# An antibody Fv against a Tissierellia metal-dependent transcriptional regulator

The target was a metal-dependent transcriptional regulator from a Tissierellia bacterium.

Target sequence: MKLYESAEDYLETILMLSEELEQVRSVDVANKMSFSKASVSVAMKKLREQNLVEFDSDGGIHLLPKGREIAERVYQKHMAIARFLRQIGVDPVTATQEACKIEHDISEDTFLKLIAHSQAIEEMKNS

Starting Fv, numbered sequentially along each chain: VH: EVQLVESGGGLVKPGGSLKLSCAASGFYFFLFDMSWVRQTPEKRLEWVATIDDYGNEKYYPDSVKGRFTISRDNAKNSLYLQMSSLRSEDTAMYYCARIFELSVTNARFKYWGQGTSVTVSS VL: EIVLTQSPALMAASPGEKVTITCSVSLSDSNSKLFWYQQKSETSPKPWIYGTSKLESGVPVRFSGSGSGTSYSLTISSMEAEDAATYYCQQNYNDRSTFGGGTKLEIK

Predicted structure:
């Protein structure tokens, strides 16, 4: 049960929450990911040390440029895999949930080949 | 990083046609809705067209509807704008823009190219 | 179709002055957010403020956005020379995007 404890999953979660909430705090991340406050605290410290996030004086979490770059890339990979899963008949909710798990466990090369196949299917339908 | 490079602009006479291209790199192009936005010589920004990620839904303001056609080729990471029946008021810098949408209420033009210039003059 | 009206069209401010630029929207939509773009001479517009009040990455904290309904503003708490630019508001309505006319901000 550690899929969302990776630095990339934390960064993506912060990105998604920042589009919905006025201010993103550690408790919001913990609630969204269903993790303990202690686990999130350790992760946030590590992300700060890597210059991926910063905290303002009110405890608000902000993505630094590198952290945002990583978060957006991870989000795009999840979207691409979810799109493929829907193409093969997986319902949208399951596709979104399982795309996250699949992305975590496959190599970049495998991901790129999956996407090339997904695009080929789309081209056949649209031509 | 995200790059959008427009091309195909130039000088054209009223009633003429021109096709603009935008080459995209640094992101998974097929995931994103894309737009053309233009800036007139008076520095007004005007939205021109939007196409969804699949290329099925296309939207235009009344000022260009029926004259302009947006299209995309996801295999080539390319966006296009076919312009016809051009008028002097179509003179502008034309920008390719990627829509960033994690939430429908926050959809916005987050990444812009450098633009390609179109001049419609007799 | 909605209309976005920016005010003023042109202004100047001295270093350290508070600057407020307004954007009025002809129709209210409770789900709509306002977006701001900064444009300097010879460059494309840059996203600056999204979701009415949130700063894009790299935007100085002296900038803020606020508003709701038909009335929105961009504020600079203390003008700096690098803030001289044209600012545009933008909103989406019924699958259409509309920009304001722009506010050119100059340094005195």

All structures and effects on binding described here were computed, and none was measured.

## CDR-H3 and the target's charged side chains

The first mutant, with aspartate in place of VH Lys110 in CDR-H3, was predicted to strengthen binding and became the incumbent. The lysine had formed a salt bridge with target Glu72 but also sat near the positive charge of target Arg68. Aspartate removed that repulsion while bringing its own negative charge close to Glu72. VH Arg98 took over the salt bridge, VH Phe100 reached target Leu15, and VH Tyr111 lost its hydrogen bond to Glu72. Relief from Arg68 plausibly outweighed the costs.

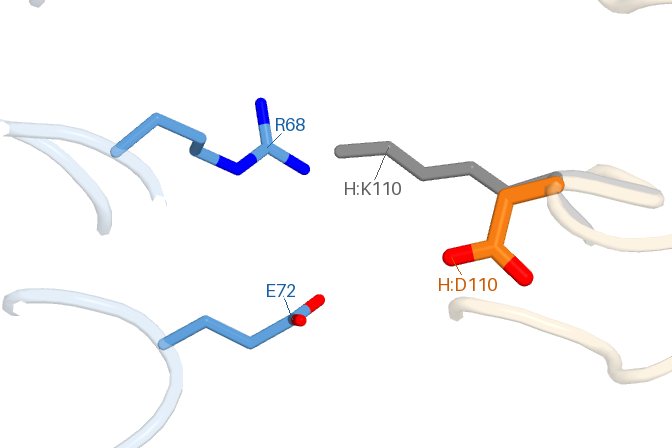
Aspartate (orange) in place of VH Lys110 (gray), with target Arg68 and Glu72 in blue. The close-ups each come from a single predicted structure, whose polar contacts are dashed; the discussion ignores those that don't recur across predictions.

Asparagine in place of VH Arg108, in the same loop, was predicted to weaken binding. Although the arginine also lay near target Arg68, it formed a salt bridge with target Glu19, and the short, neutral asparagine found no lasting partner. The Fv shifted, with VH Tyr28 and VH Phe30 trading some of their contacts for target Glu108 and Leu112. The bridge probably helped hold the antibody in position.

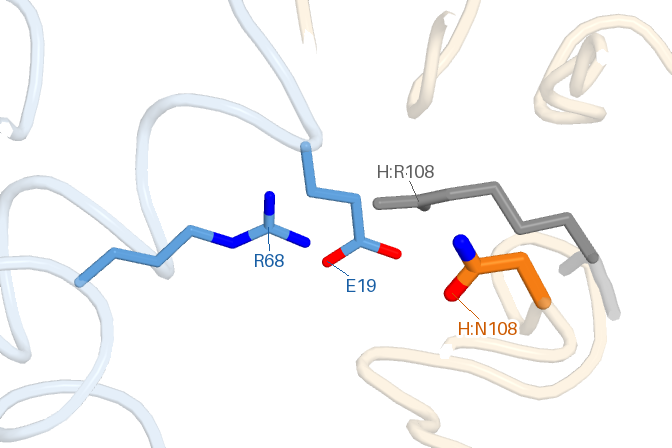
Asparagine in place of VH Arg108, with target Glu19 and Arg68.

## CDR-H1 and the edges of the site

Threonine in place of VH Tyr28 in CDR-H1 was predicted to weaken binding. The tyrosine had rested against target Gln76 and Phe111, with a backbone hydrogen bond to Gln76, whereas threonine only grazed target Leu112. The Fv moved, and VH Leu31 left target Gln76, Met79 and Ala80 for Phe111. New contacts, including a salt bridge from VH Asp52 to target Arg83, apparently could not make up for the missing ring.

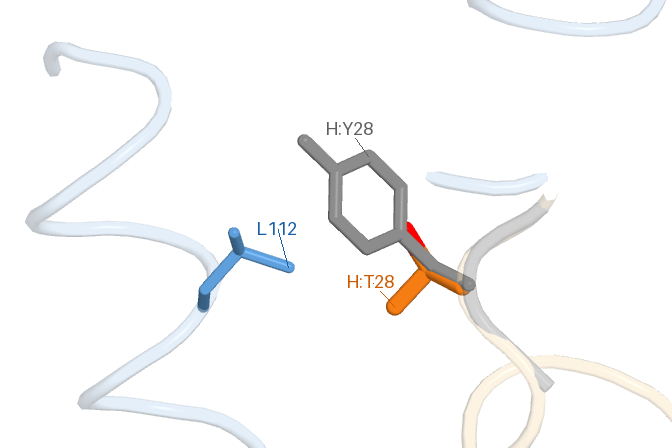
Threonine in place of VH Tyr28, with target Leu112 and the old binder overlaid on the new pose.

With glutamine in place of VH Phe32, also in CDR-H1, binding was predicted to weaken sharply. The ring had lain against target Gln76, which the glutamine hardly reached. VH Tyr28 also lost its packing against Gln76, and VH Leu31 left target Met79, suggesting that the phenylalanine helped seat the whole loop.

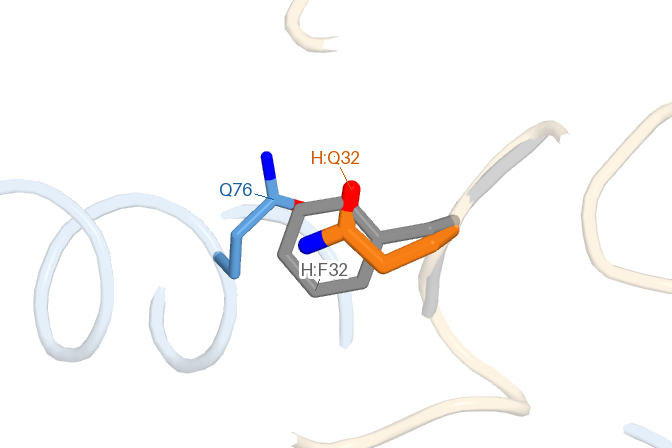
Glutamine in place of VH Phe32, with target Gln76 and the old binder overlaid on the new pose.

Leucine in place of VH Asn106 in CDR-H3 was predicted to leave binding about the same, and the incumbent stayed. A hydrogen bond to the backbone of target Glu19 gave way to packing against that residue, seemingly an even exchange.

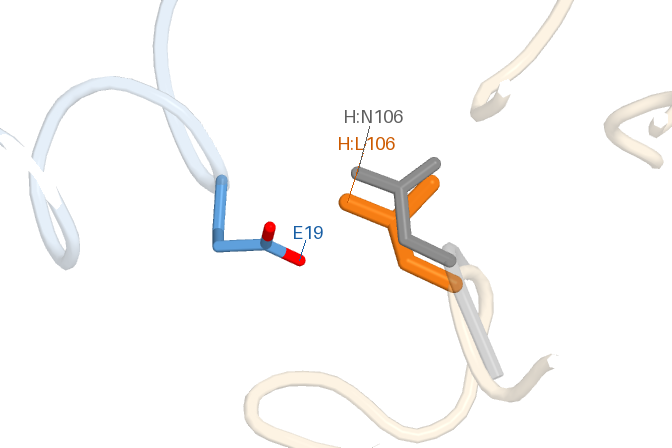
Leucine in place of VH Asn106, with target Glu19.

In CDR-L2, lysine in place of VL Ser57 was predicted to weaken binding. Serine had brushed target Pro65, while lysine made no consistent contact. Elsewhere VH Phe100 came off target Leu15, and VH Asp110 no longer sat near target Glu72. A long, charged side chain may fit poorly here, though the contacts offered no clear explanation.

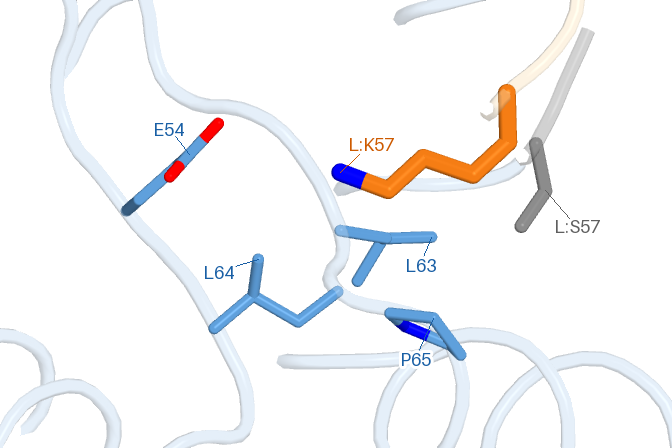
Lysine in place of VL Ser57, with target Glu54, Leu63, Leu64 and Pro65.

Tyrosine in place of VH Phe30 in CDR-H1 was predicted to weaken binding greatly. Phenylalanine had nestled among target Ala80, Arg83, Ile115 and Gln119, with a backbone hydrogen bond to Arg83. Tyrosine kept only the contact with Ile115, and VH Leu31 lost target Met79. The added hydroxyl needs both room and a polar partner, and this niche probably lacked one or the other.

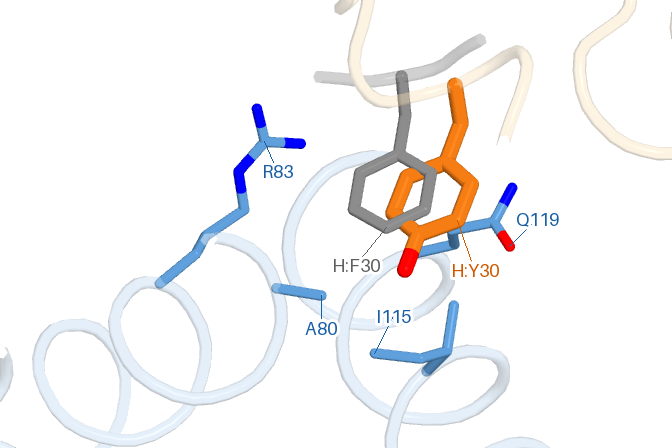
Tyrosine in place of VH Phe30, with target Ala80, Arg83, Ile115 and Gln119.

The mutant with tryptophan in place of VH Phe32 was predicted to bind more weakly. The larger ring kept target Gln76 and added Glu72, but its neighbors rearranged. On the target, VH Tyr28 traded packing against Gln76 for Glu108, VH Phe30 traded Gln119 for Leu112, and VH Leu31 traded Met79 for Phe111. The extra bulk seemed to gain local contact at the expense of the loop's fit.

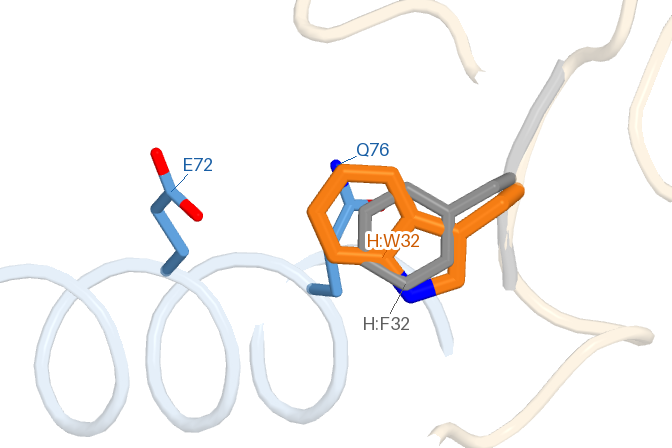
Tryptophan in place of VH Phe32, with target Glu72 and Gln76 and the old binder overlaid on the new pose.

Tyrosine in place of VH Asn56 in CDR-H2 made little difference to predicted binding and was not kept. Asparagine had only skimmed target Asn126, whereas tyrosine lay against it and formed a hydrogen bond. Asn126 is almost at the end of the target chain, where added contacts may be worth little.

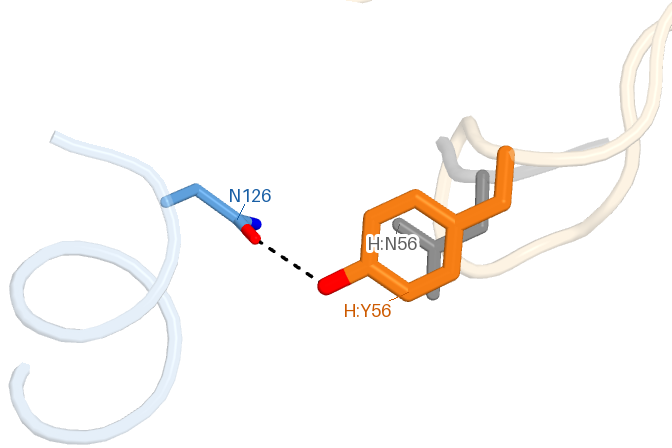
Tyrosine in place of VH Asn56, with target Asn126.

Lysine in place of VH Phe32 was predicted to weaken binding. It still leaned on target Gln76, and VL Ser57 settled against target Pro65, so lost contacts did not explain the result. Taken with the glutamine and tryptophan mutants, it suggested a preference for a flat, nonpolar side chain of phenylalanine's size.

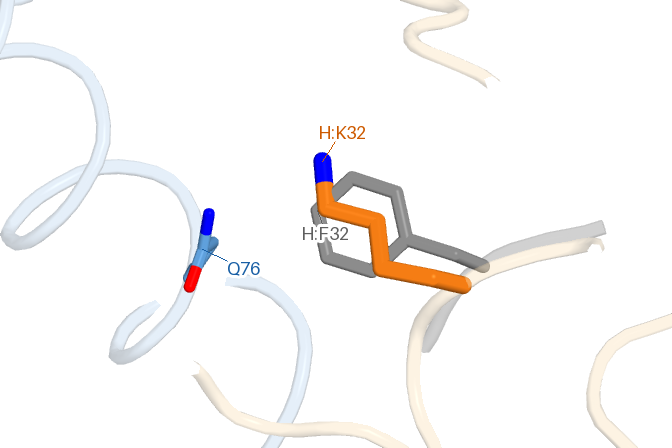
Lysine in place of VH Phe32, with target Gln76.

## Polar positions in CDR-H3, CDR-H2 and CDR-L2

With alanine in place of VH Asp110, predicted binding was essentially unchanged, and the aspartate stayed. Alanine had no persistent contact with the target, but the repulsion with target Glu72 disappeared, and VH Tyr111 moved against that glutamate and regained its hydrogen bond. The earlier gain at this position therefore probably came from removing lysine more than from adding a negative charge.

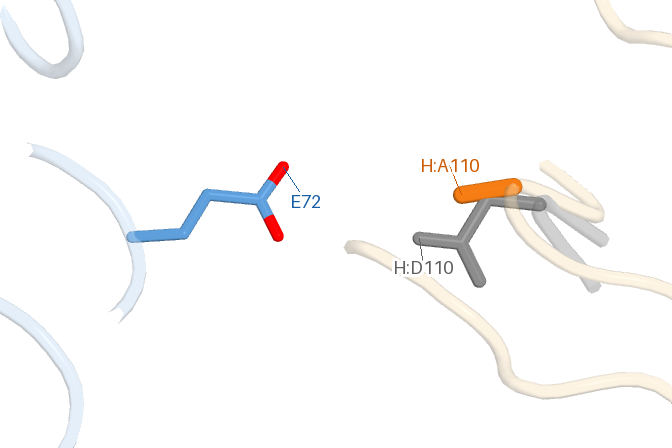
Alanine in place of VH Asp110, with target Glu72.

Tyrosine in place of VH Asp53 in CDR-H2 was predicted to weaken binding. The aspartate's salt bridge to target Arg83 was replaced by packing against that arginine, and neighboring VH Tyr54 lost its own packing there. Aromatic rings often sit well against arginine, but here a carboxylate beside a ring appeared to serve better than a second ring.

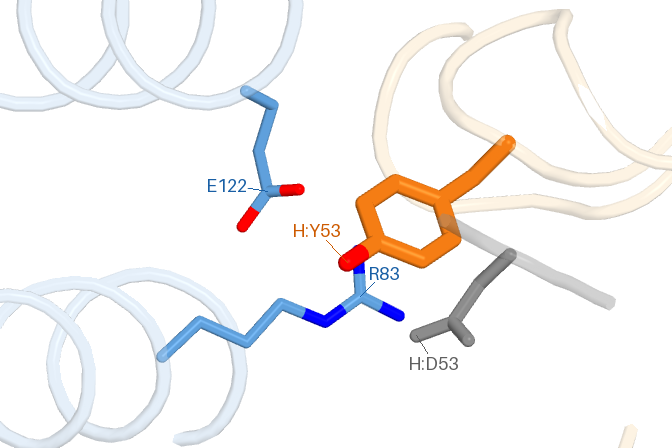
Tyrosine in place of VH Asp53, with target Arg83 and Glu122.

Alanine in place of VL Ser53 in CDR-L2 had no appreciable effect on predicted binding and was not carried forward. The serine had hydrogen-bonded to target Glu22 in the starting model but made only glancing contact in the incumbent. Alanine lost even that, so the hydroxyl seemed to contribute little.

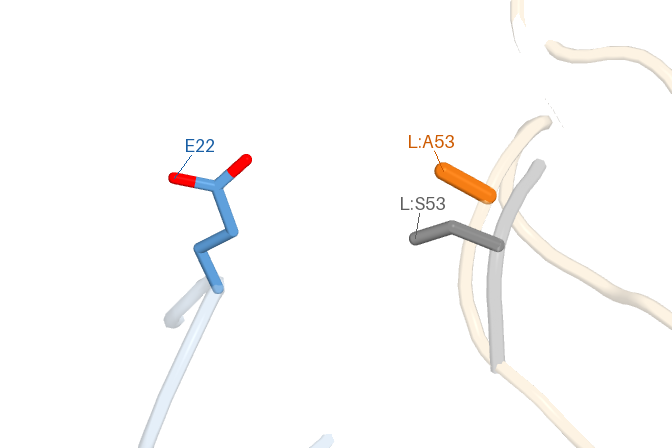
Alanine in place of VL Ser53, with target Glu22.

Lysine in place of VH Arg108 was predicted to weaken binding severely. The salt bridge to target Glu19 vanished while the positive charge remained near target Arg68, and VH Phe100 came away from target Glu72. Arginine's longer reach and broad guanidinium group probably made the bridge possible. Lysine kept the repulsion without the bridge, which may be why it fared worse than neutral asparagine.

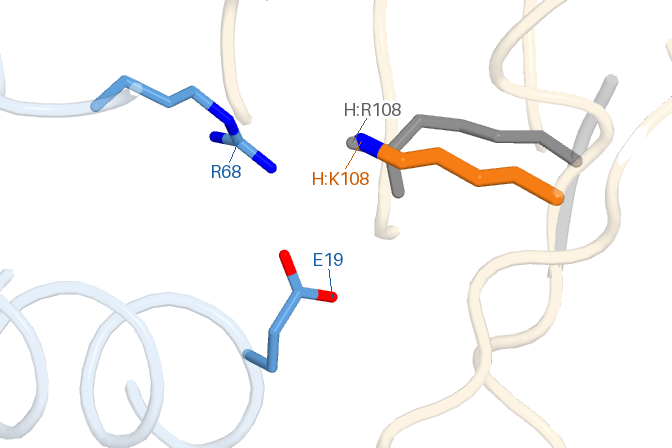
Lysine in place of VH Arg108, with target Glu19 and Arg68.

## The target surface around Leu15 and Arg68

Isoleucine in place of VH Leu102 in CDR-H3 was predicted to strengthen binding, and it joined VH Asp110 in the incumbent. Leucine had lain against target Leu15, Met16, Glu19 and Tyr75, and isoleucine kept all but Met16 in this model. The contacts alone did not account for the gain. The beta-branched side chain may have fitted this largely nonpolar patch better or steadied the loop.

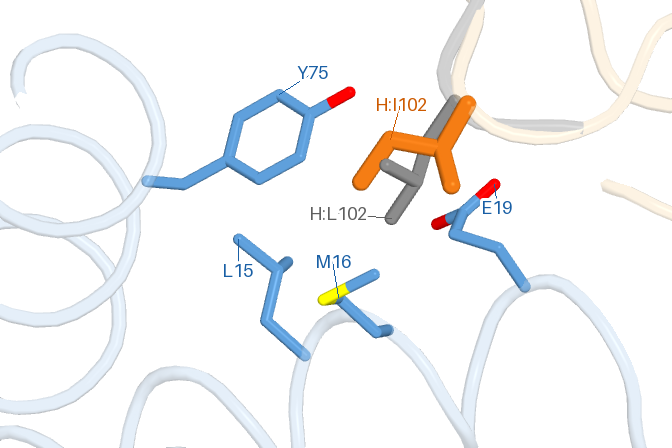
Isoleucine in place of VH Leu102, with target Leu15, Met16, Glu19 and Tyr75.

With threonine in place of VL Ser57, binding was predicted to strengthen, and this mutation was also carried forward. In the incumbent, the serine had hydrogen-bonded to the backbone of target Leu63 and rested against target Arg68. Threonine sat against target Leu64, Pro65 and Arg68 and hydrogen-bonded to Arg68 instead, while VH Phe100 lost its contact with that arginine. Unlike lysine, threonine stayed small and kept a hydroxyl, and its extra methyl group likely improved the fit against this target loop.

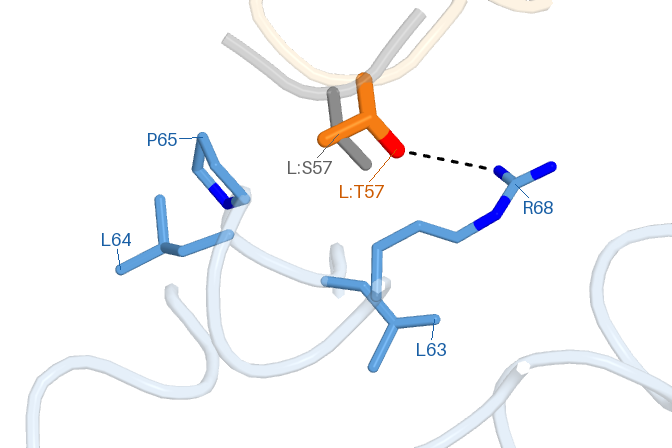
Threonine in place of VL Ser57, with target Leu63, Leu64, Pro65 and Arg68.

Tyrosine in place of VH Asp110 was predicted to leave binding much as it was, so the incumbent stood. The tyrosine lay against target Arg68 and hydrogen-bonded to it, the repulsion with target Glu72 was gone, and VH Tyr111 bonded to Glu72 again. That these contacts brought no clear gain supported the idea that the absence of lysine was what mattered here.

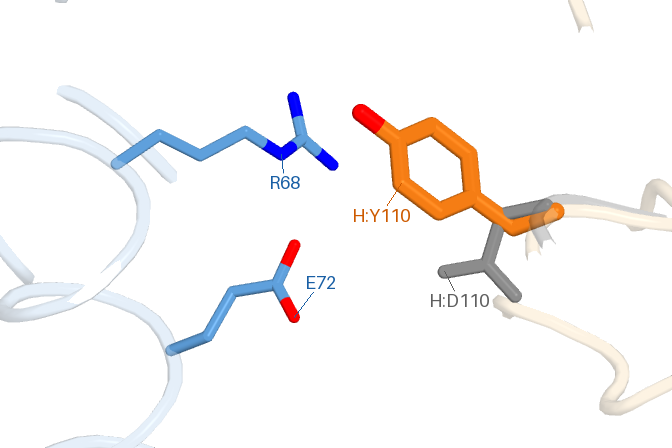
Tyrosine in place of VH Asp110, with target Arg68 and Glu72.

## The interface as a whole

The best design carried aspartate in place of VH Lys110, isoleucine in place of VH Leu102 and threonine in place of VL Ser57. Together these mutations were predicted to strengthen binding greatly over the starting Fv.

Final sequence: VH: EVQLVESGGGLVKPGGSLKLSCAASGFYFFLFDMSWVRQTPEKRLEWVATIDDYGNEKYYPDSVKGRFTISRDNAKNSLYLQMSSLRSEDTAMYYCARIFEISVTNARFDYWGQGTSVTVSS VL: EIVLTQSPALMAASPGEKVTITCSVSLSDSNSKLFWYQQKSETSPKPWIYGTSKLETGVPVRFSGSGSGTSYSLTISSMEAEDAATYYCQQNYNDRSTFGGGTKLEIK

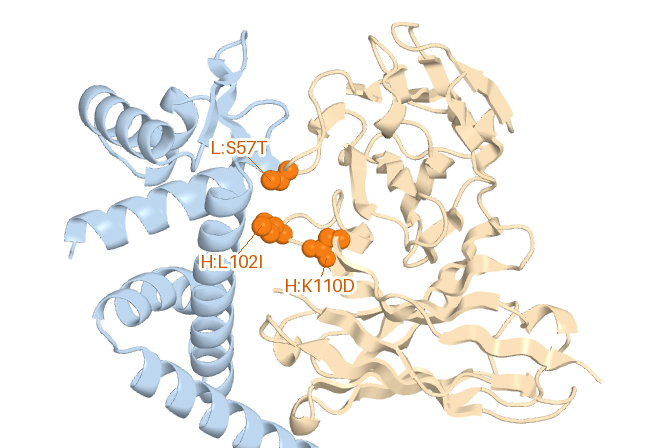
The final complex, with the target in pale blue, the Fv in pale orange and the side chains that differ from the start as orange spheres.

The predictions favored a closely fitted aromatic CDR-H1 against the target helices bearing Gln76, Arg83, Phe111 and Ile115, with tyrosine at VH 28 and phenylalanine at VH 30 and VH 32. Every replacement tried at those positions weakened predicted binding, even when it was another aromatic. They also favored keeping the salt bridges from VH Asp53 to target Arg83 and from VH Arg108 to target Glu19, where lysine was no substitute for arginine.

Beta-branched side chains were preferred at VH 102, where isoleucine met target Leu15 and Tyr75, and at VL 57, where threonine met target Leu64, Pro65 and Arg68. VH 110 accepted aspartate, alanine or tyrosine about equally, and the mutations tried at VH 56, VH 106 and VL 53 mattered little. On these predictions, a binder for this target should preserve the CDR-H1 rings and the salt bridges, and avoid lysine at VH 108, VH 110 and VL 57, the positions around target Arg68.